# Shaping a nanobody against a Flavobacterium cystatin domain

The target is a cystatin domain-containing protein from Flavobacterium, and the sequence shown may be just one domain of it. The binding site spans a helical stretch, a neighbouring strand and nearby loops.

Target sequence: MSNQTLASLEPIVGGWSEFQKLTVEDLLVFNKALEGYVGVKYTPTKVAIQIVAGTNYRFRCTASVPPYDDAYESVVKIIKPLEGDPYVVKITRI

Starting nanobody: DVQLVESGGGLVQPGGSLRLSCAASESGFSLSIWAWYRQGPGEQRELVAVILPDGDTLYADSVKGRFTISRDNAKNMVYLLMSNLRPEDTAVYYCNRIGGKPWGQGTQVTVSS

Backbone model:
């Protein structure tokens, strides 16, 4: 029985930043990665980044399901590769 | 569904000013991040101004100091005050929330002498 390998590439790996203020560039990445997502409205408040070959993101978000105003918190994990569009890897409620 | 109606565009001389308006029909307007985008001929849509729920704003470098985004949560309106306009600001301007779909028709801004 072979083990599943999640990470097959070991480029330069940096540490994660602290959660910090959003930038325009961060929001462009967020928008592109979430293009296909419907139903839940994710509004980012802070972001942490990790520089690898591309860039990994953890967006702290408030989340809600319209038309209800009830909100909960989630972390949306996005990978932006060196080549290609950013995409969501995982969404975790916190 | 969200419906977005942009208005206030027009023809203006370089150095002039315009104020764009965006009427948004969306529940939870006050909780969203709102933004203005623009798209010139043959170009991709570019994010130019952002306003967060707490009122903090972010701007693309190309418009800093010239454009001001604002919002009116009571009226579900987003505004873009554009000052000291340049020919390169010529584009169709769109509003939307971050993560929002669909897009409105936009409003044309043309800066020419």
């Amino acid at each position: 029985m072979s083990n599943q390998t999640l990470a097959s590439l070991e480029p330069i790996v940096g540490g994660w930043s602290e959660f910090q203020k959003l930038t325009v560039e961060d929001l462009l990445v967020f928008n592109k990665a979430l293009e296909g997502y419907v139903g839940v409205k994710y509004t980012p408040t802070k972001v942490a980044i990790q520089i690898v070959a591309g860039t990994n993101y953890r967006f702290r978000c408030t989340a809600s399901v319209p038309p209800y105003d009830d909100a909960y918190e989630s972390v949306v994990k996005i990978i932006k590769p060196l080549e290609g569009d950013p995409y969501v890897v995982k969404i975790t409620r916190i | 569904d969200v419906q977005l109606v942009e208005s206030g565009g027009g023809l203006v001389q370089p150095g002039g000013s315009l104020r764009l308006s965006c009427a948004a029909s969306e529940s939870g307007f006050s909780l969203s991040i709102w933004a203005w985008y623009r798209q010139g001929p043959g170009e991709q849509r570019e994010l130019v101004a952002v306003i967060l729920p707490d009122g903090d704003t972010l701007y693309a470098d190309s418009v800093k100091g010239r454009f001001t985004i604002s919002r009116d949560n009571a009226k579900n309106m987003v505004y873009l005050l554009m000052s000291n306009l340049r020919p390169e600001d010529t584009a169709v301007y769109y509003c939307n929330r971050i993560g929002g779909k669909p897009w409105g028709q936009g409003t044309q801004v043309t800066v020419s002498s």

Residues are numbered sequentially along each chain, not by an antibody scheme. All structures and binding outcomes here are computed, and none is measured in an experiment. Each candidate changes the working design, the best binder so far, and is compared with it.

## 1. Binder positions 32, 58 and 97

Q: Binder Ser32 hydrogen-bonds to target Lys41, Arg97 lies against that same lysine, and Leu58 rests on target Thr23. Do Ser32→Gln, Leu58→Ser and Arg97→Gln together make a better or a worse predicted binder?

A: A far worse one, with no reliable binding pose. Shrinking Leu58 may cost useful packing, but the three effects cannot be separated. The starting nanobody remains the working design.

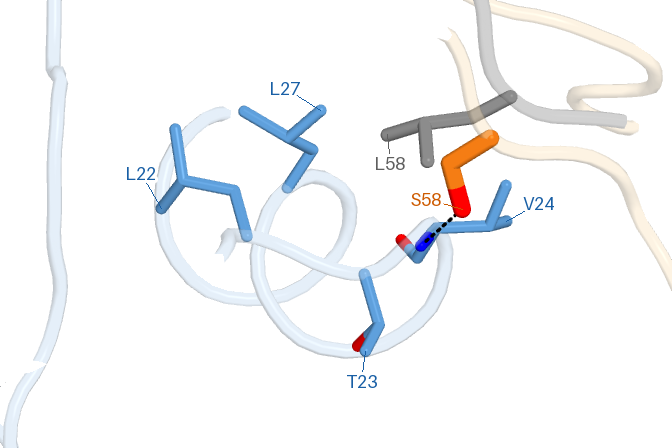
Leu58→Ser beside target Leu22, Thr23, Val24 and Leu27, with the old side chain gray, the new one orange and target residues blue. Here and below, any dashes link polar atoms that lie close in one sampled model; only those that persist from model to model count as bonds in the text.

## 2. Binder positions 32, 59 and 98

Q: Binder Ser32 bonds to target Lys41, Tyr59 grazes target Val24, and Ile98 nestles among target Leu27, Phe30, Asn31 and Pro44. Up, down or flat: where do Ser32→Lys, Tyr59→Phe and Ile98→His send predicted binding?

A: Far down, and no convincing complex emerges. A positive charge near Lys41 and a polar ring in a largely hydrophobic patch are both plausible causes. None of the changes is kept.

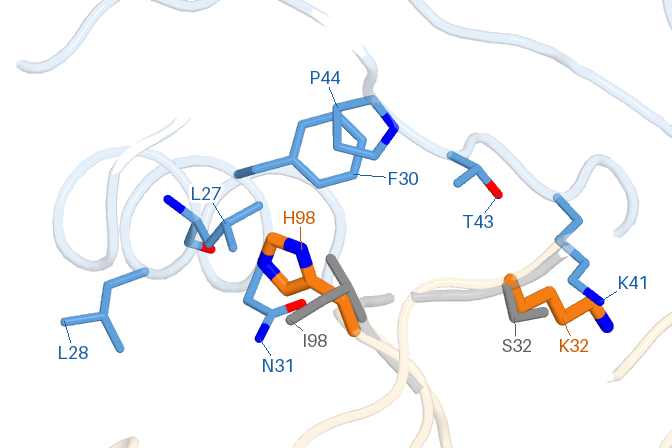
Ile98→His and Ser32→Lys laid onto the earlier pose, near target Leu27, Phe30, Lys41 and Pro44.

## 3. Binder position 99

Q: Gly99, in the binder's CDR3 loop, makes a backbone hydrogen bond to target Asn31. In what direction, if any, does Gly99→Ala move predicted binding?

A: Upward. The bond survives, and the new methyl group meets target Phe30 and Leu34, probably filling a small hydrophobic gap. Ala99 joins the working design.

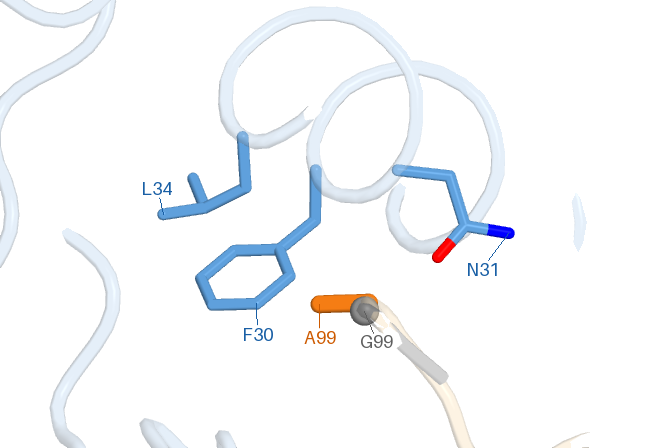
Gly99→Ala with target Phe30, Asn31 and Leu34.

## 4. Binder position 98

Q: Ile98 in CDR3 sits against target Leu27, Phe30, Asn31 and Pro44. Is the nanobody predicted to bind better or worse with Ile98→Arg?

A: Far worse, without a dependable pose. A long, charged side chain likely fits poorly where compact isoleucine covers mostly nonpolar surface. Ile98 stays.

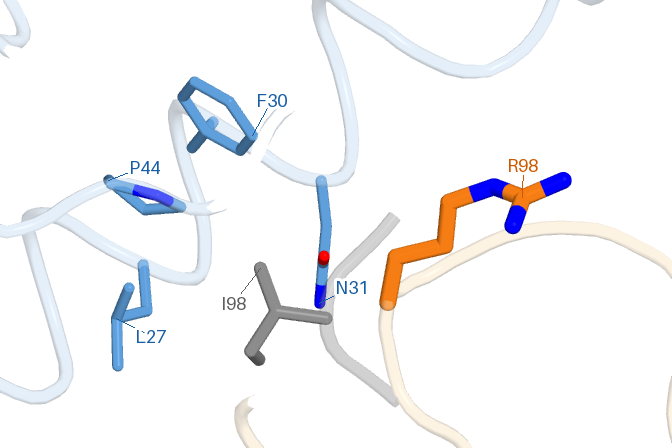
Ile98→Arg laid onto the earlier pose, among target Leu27, Phe30, Asn31 and Pro44.

## 5. Binder position 27

Q: Ser27 in CDR1 touches target Pro67 and hydrogen-bonds through its backbone to target Lys41. Up, down or flat: how does Ser27→Val affect predicted binding?

A: About flat. Valine loses the Pro67 contact but retains the backbone bond, which suggests this side chain contributes little. The working design keeps Ser27.

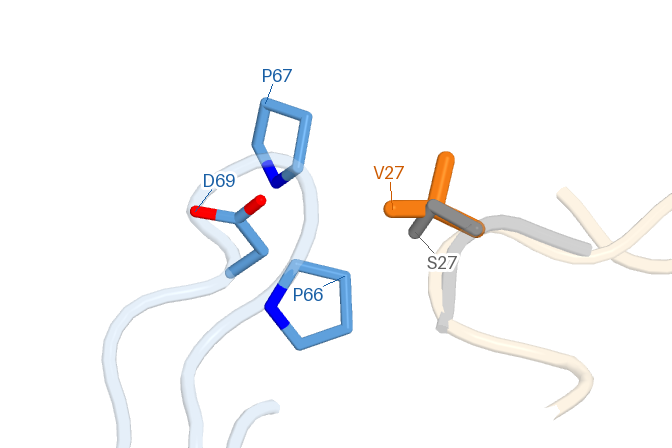
Ser27→Val near target Pro66, Pro67 and Asp69.

## 6. Binder positions 28, 32 and 59

Q: Binder Gly28 currently makes a backbone hydrogen bond to target Asp69, Ser32 bonds to target Lys41, and Tyr59 skims target Val24. Which way, if any, do Gly28→Leu, Ser32→Tyr and Tyr59→Phe move predicted binding?

A: Upward. Leu28 lies against target Pro66, Tyr68 and Asp69, Tyr32 leans on Lys41, and Phe59 still only skims Val24. The new packing seems to outweigh the lost hydrogen bonds, including binder Ser27's to Lys41, though no change can claim the credit alone. All three are carried forward.

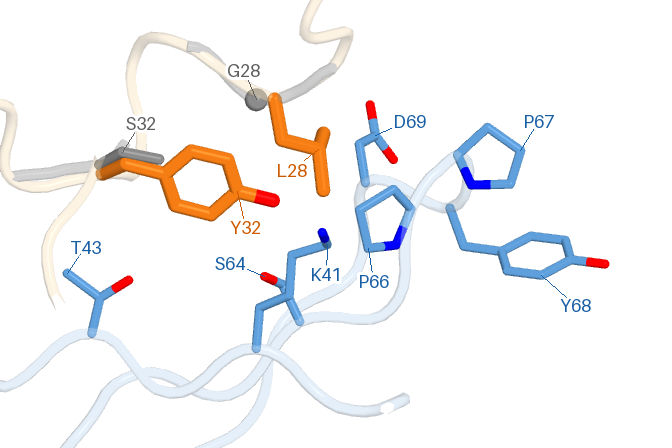
Gly28→Leu and Ser32→Tyr with target Lys41, Pro66, Tyr68 and Asp69.

## 7. Binder position 31

Q: Leu31 in CDR1 only brushes target Thr43 and Ser64. Does Leu31→Tyr give a better or a worse predicted binder?

A: A worse one. Tyrosine contacts target Ser64 and Ala71 and hydrogen-bonds to target Asp69, so the contacts do not explain the decline. Leucine may help shape the binder's own loop, and it stays.

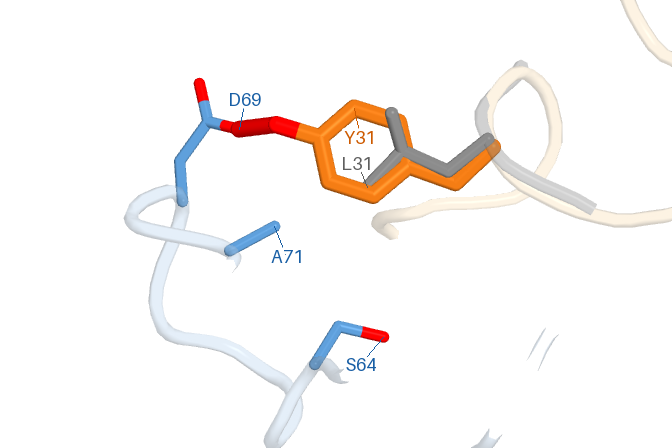
Leu31→Tyr with target Ser64, Asp69 and Ala71.

## 8. Binder position 97

Q: Arg97 in CDR3 presses against target Lys41, placing two positive charges close together. Up, down or flat: what does Arg97→Ser do to predicted binding?

A: Up. Serine hydrogen-bonds to Lys41, and the backbone of binder Ile98 gains a bond to it too. Replacing repulsion with a small polar partner probably lets the loop settle against the lysine. The working design takes Ser97.

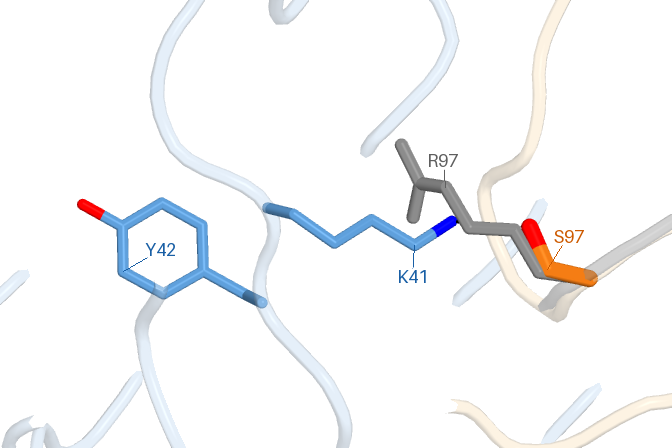
Arg97→Ser beside target Lys41 and Tyr42.

## 9. Binder positions 33, 58 and 97

Q: Binder Ile33 covers target Thr43 and Pro44, Leu58 meets target Thr23, and Ser97 bonds to target Lys41. In what direction do Ile33→Thr, Leu58→Asp and Ser97→Gly shift predicted binding, if at all?

A: Steeply downward, with no trustworthy pose. Two hydrophobic side chains turn polar and a bonding hydroxyl disappears, and any of these could be responsible. All three changes are dropped.

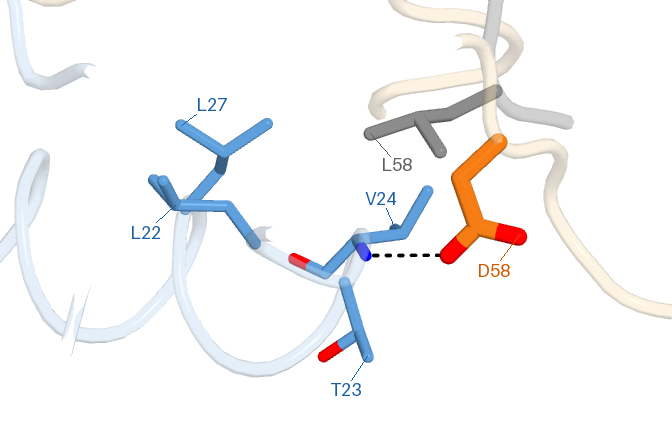
Leu58→Asp near target Leu22, Thr23, Val24 and Leu27.

## 10. Binder position 50

Q: Val50 in CDR2 rests against target Leu27. Would you expect Val50→Met to make a better or a worse binder?

A: The prediction is far worse. The nanobody shifts on the target, and methionine finds no consistent contact. The space beside Leu27 may be too tight for a longer side chain, so Val50 stays.

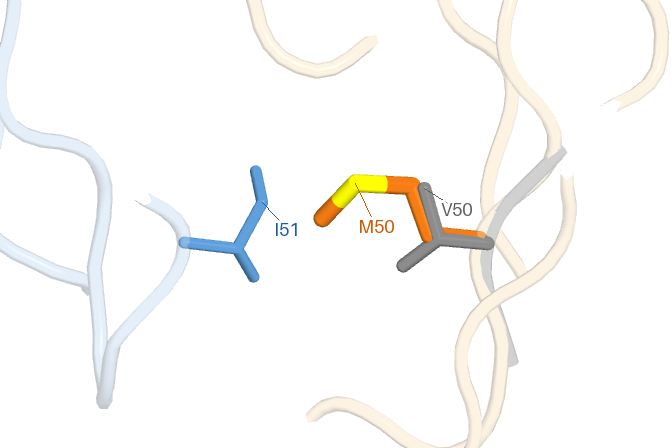
Val50→Met with target Ile51, the old binder laid onto the new pose.

## 11. Binder position 58

Q: Leu58 in CDR2 lies against target Thr23. Up, down or flat: how does predicted binding respond to Leu58→Tyr?

A: Far down. Tyrosine merely grazes target Lys21, Leu22 and Val24, and binder Leu28 loses its contact with target Tyr68. The rigid ring apparently cannot reproduce leucine's fit and may disturb the wider interface. Leu58 is retained.

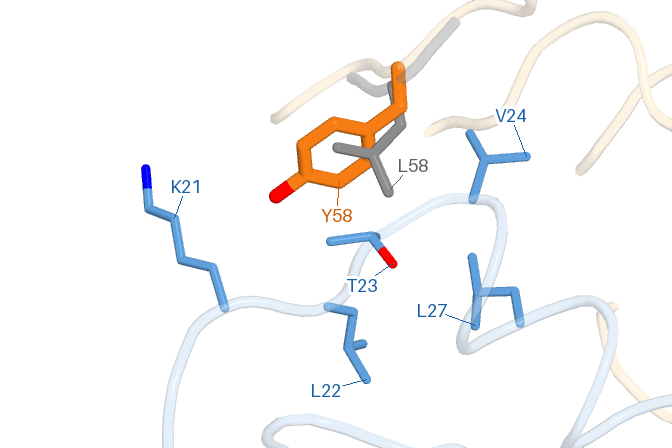
Leu58→Tyr near target Lys21, Leu22, Thr23 and Val24.

## 12. Binder position 32

Q: Tyr32 in CDR1 lays its side chain against target Lys41. In what direction, if any, does Tyr32→Ala move predicted binding?

A: Sharply downward. Alanine only just reaches target Thr43, and binder Ile98 loses its backbone bond to Lys41, although binder Ser27 regains contact with target Pro67. The ring probably helps hold the lysine in place. Tyr32 stays.

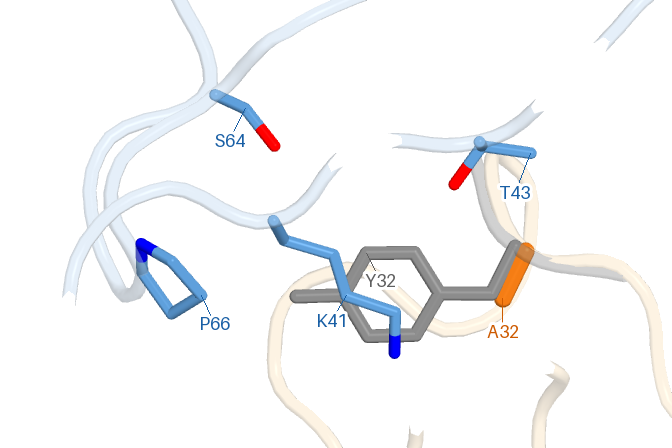
Tyr32→Ala with target Lys41, Thr43, Ser64 and Pro66.

## 13. Binder positions 32, 33 and 97

Q: Binder Tyr32 and Ser97 both engage target Lys41, while Ile33 covers target Thr43 and Pro44. Do Tyr32→Lys, Ile33→Gln and Ser97→Thr yield a better or a worse predicted binder?

A: A far worse one, lacking a credible pose. Charge repulsion, lost hydrophobic contact and crowding from threonine's methyl group are all possible, and this candidate cannot tell them apart. The working design is unchanged.

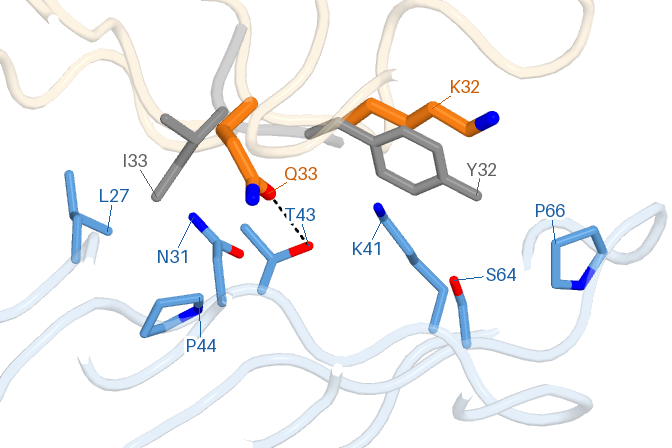
Ile33→Gln and Tyr32→Lys near target Lys41, Thr43 and Pro44.

## 14. Binder position 32

Q: The ring of binder Tyr32 leans on target Lys41. Up, down or flat: how does Tyr32→His affect predicted binding?

A: Down, though less than with alanine. Histidine still meets Lys41, but binder Leu28 loses touch with target Tyr68. A smaller, more polar ring seems to do only part of tyrosine's job, and the change is set aside.

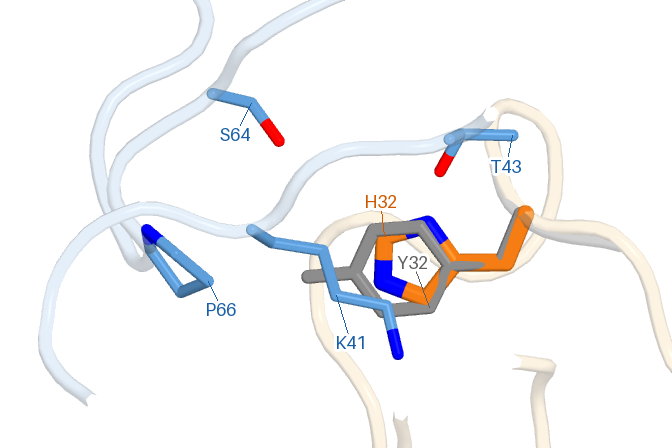
Tyr32→His with target Lys41, Thr43, Ser64 and Pro66.

## 15. Binder position 31

Q: Binder Leu31 makes only glancing contact with target Thr43 and Ser64. Which way, if any, does Leu31→Glu take predicted binding?

A: Far downward, leaving no reliable pose. Glutamate could be repelled by target Asp69, but neutral tyrosine also fares badly here, so leucine may well have a structural role in the loop. It remains in place.

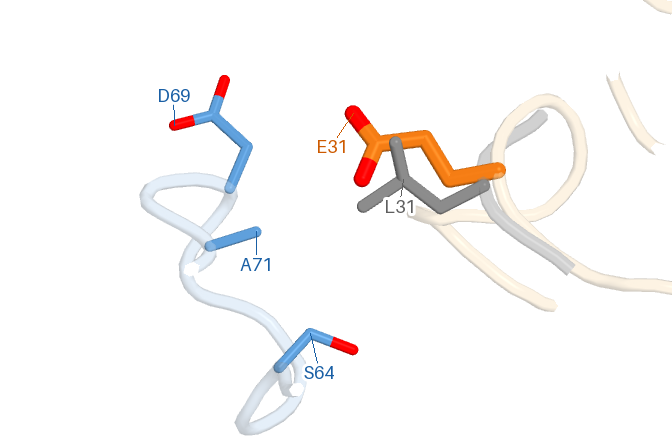
Leu31→Glu laid onto the earlier pose, near target Ser64, Asp69 and Ala71.

## 16. Binder position 50

Q: Binder Val50 makes a hydrophobic contact with target Leu27. Does Val50→Tyr turn the nanobody into a better or a worse predicted binder?

A: A far worse one, with no convincing placement on the target. As with methionine, the likely trouble is too much bulk for the space. Valine is kept.

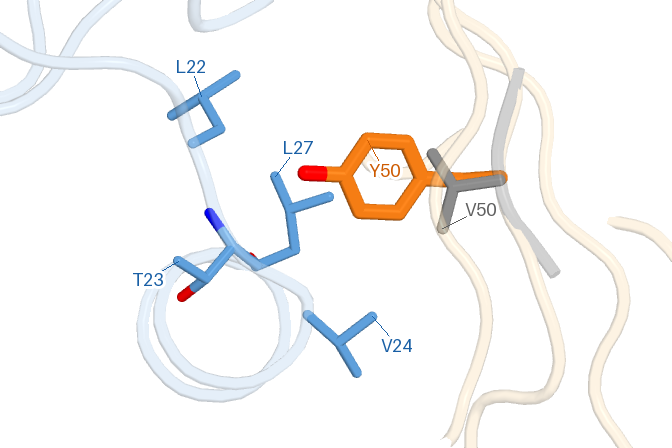
Val50→Tyr laid onto the earlier pose, beside target Leu22, Thr23, Val24 and Leu27.

## 17. Binder positions 27, 32 and 98

Q: Binder Ser27 now only grazes target Pro67, and Tyr32 leans on target Lys41. Ile98 contacts target Leu27, Phe30, Asn31 and Pro44, and its backbone bonds to Lys41. Up, down or flat: where do Ser27→Ala, Tyr32→Arg and Ile98→Asn send predicted binding?

A: Far down, without a dependable pose. Positions 32 and 98 are the likelier causes, since each proves sensitive when changed alone. None of the three changes is adopted.

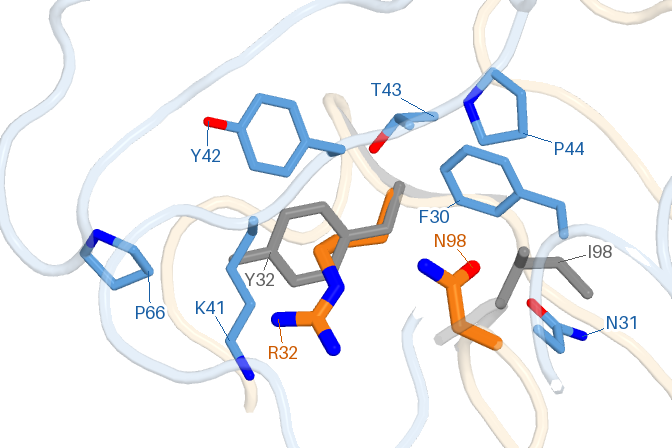
Ile98→Asn and Tyr32→Arg with target Phe30, Asn31, Lys41 and Pro44.

## 18. Binder position 101

Q: Lys101 in CDR3 lies against target Glu35 and hydrogen-bonds to the backbone of target Glu35 and Tyr37. In what direction, if any, does Lys101→Arg move predicted binding?

A: It stays about where it is. Arginine gives up those contacts and only brushes target Gly36, which suggests they add little or that keeping the positive charge is enough. The working design retains Lys101.

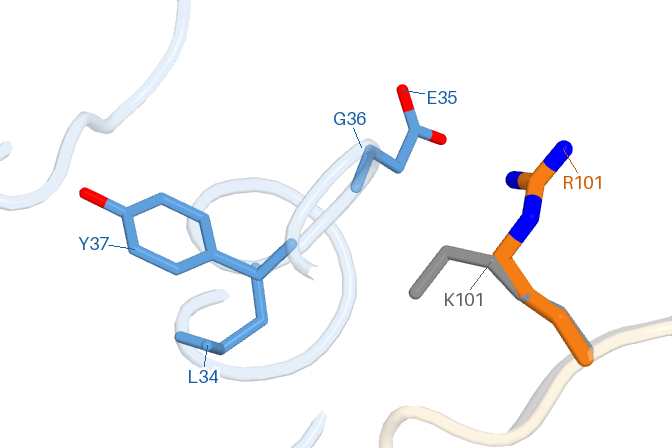
Lys101→Arg near target Leu34, Glu35, Gly36 and Tyr37.

## The resulting design

The best design overall is candidate 8, carrying Gly28→Leu, Ser32→Tyr, Tyr59→Phe, Arg97→Ser and Gly99→Ala. It is predicted to bind far better than the starting nanobody, and its interface is modelled with confidence.

Final sequence: DVQLVESGGGLVQPGGSLRLSCAASESLFSLYIWAWYRQGPGEQRELVAVILPDGDTLFADSVKGRFTISRDNAKNMVYLLMSNLRPEDTAVYYCNSIAGKPWGQGTQVTVSS

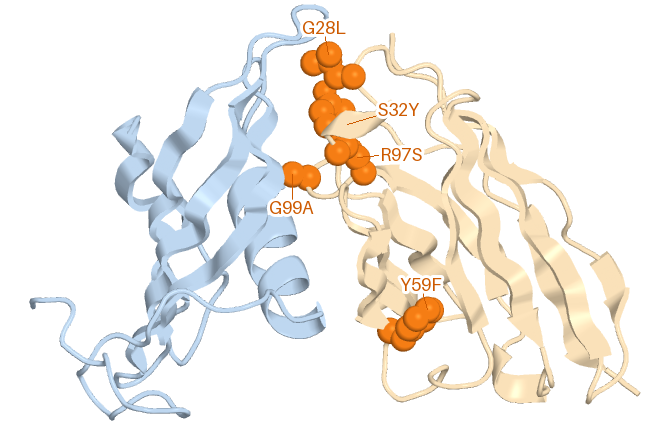
The whole final complex, with the target pale blue, the binder pale orange and side chains that differ from the start as orange spheres.

## What this target wants from a binder

The predictions favor close hydrophobic fits along the target's helical stretch. Binder Ile98 covers target Leu27, Phe30 and Pro44, with little Ala99 beside Phe30, compact Val50 on Leu27 and Leu58 on Thr23. Binder Ile33, never changed alone, covers target Thr43 and Pro44. In the untested framework positions, binder Leu47 meets target Val24 and Leu28, and binder Tyr37 bonds to target Asn31.

Around target Lys41, the predictions favor neutral partners: a large aromatic ring at binder position 32 and a small hydroxyl-bearing side chain at 97. Binder Leu28 adds contact with the target loop from Pro66 to Asp69, though its own contribution is not isolated. Binder positions 27 and 101 each tolerate the one substitution tried alone.

The predictions argue against positive charge beside target Lys41, charged or polar side chains at binder position 98, a smaller residue in place of Tyr32, and extra bulk at 50 or 58. They also favor leaving binder Leu31 alone, even though it makes little contact with the target.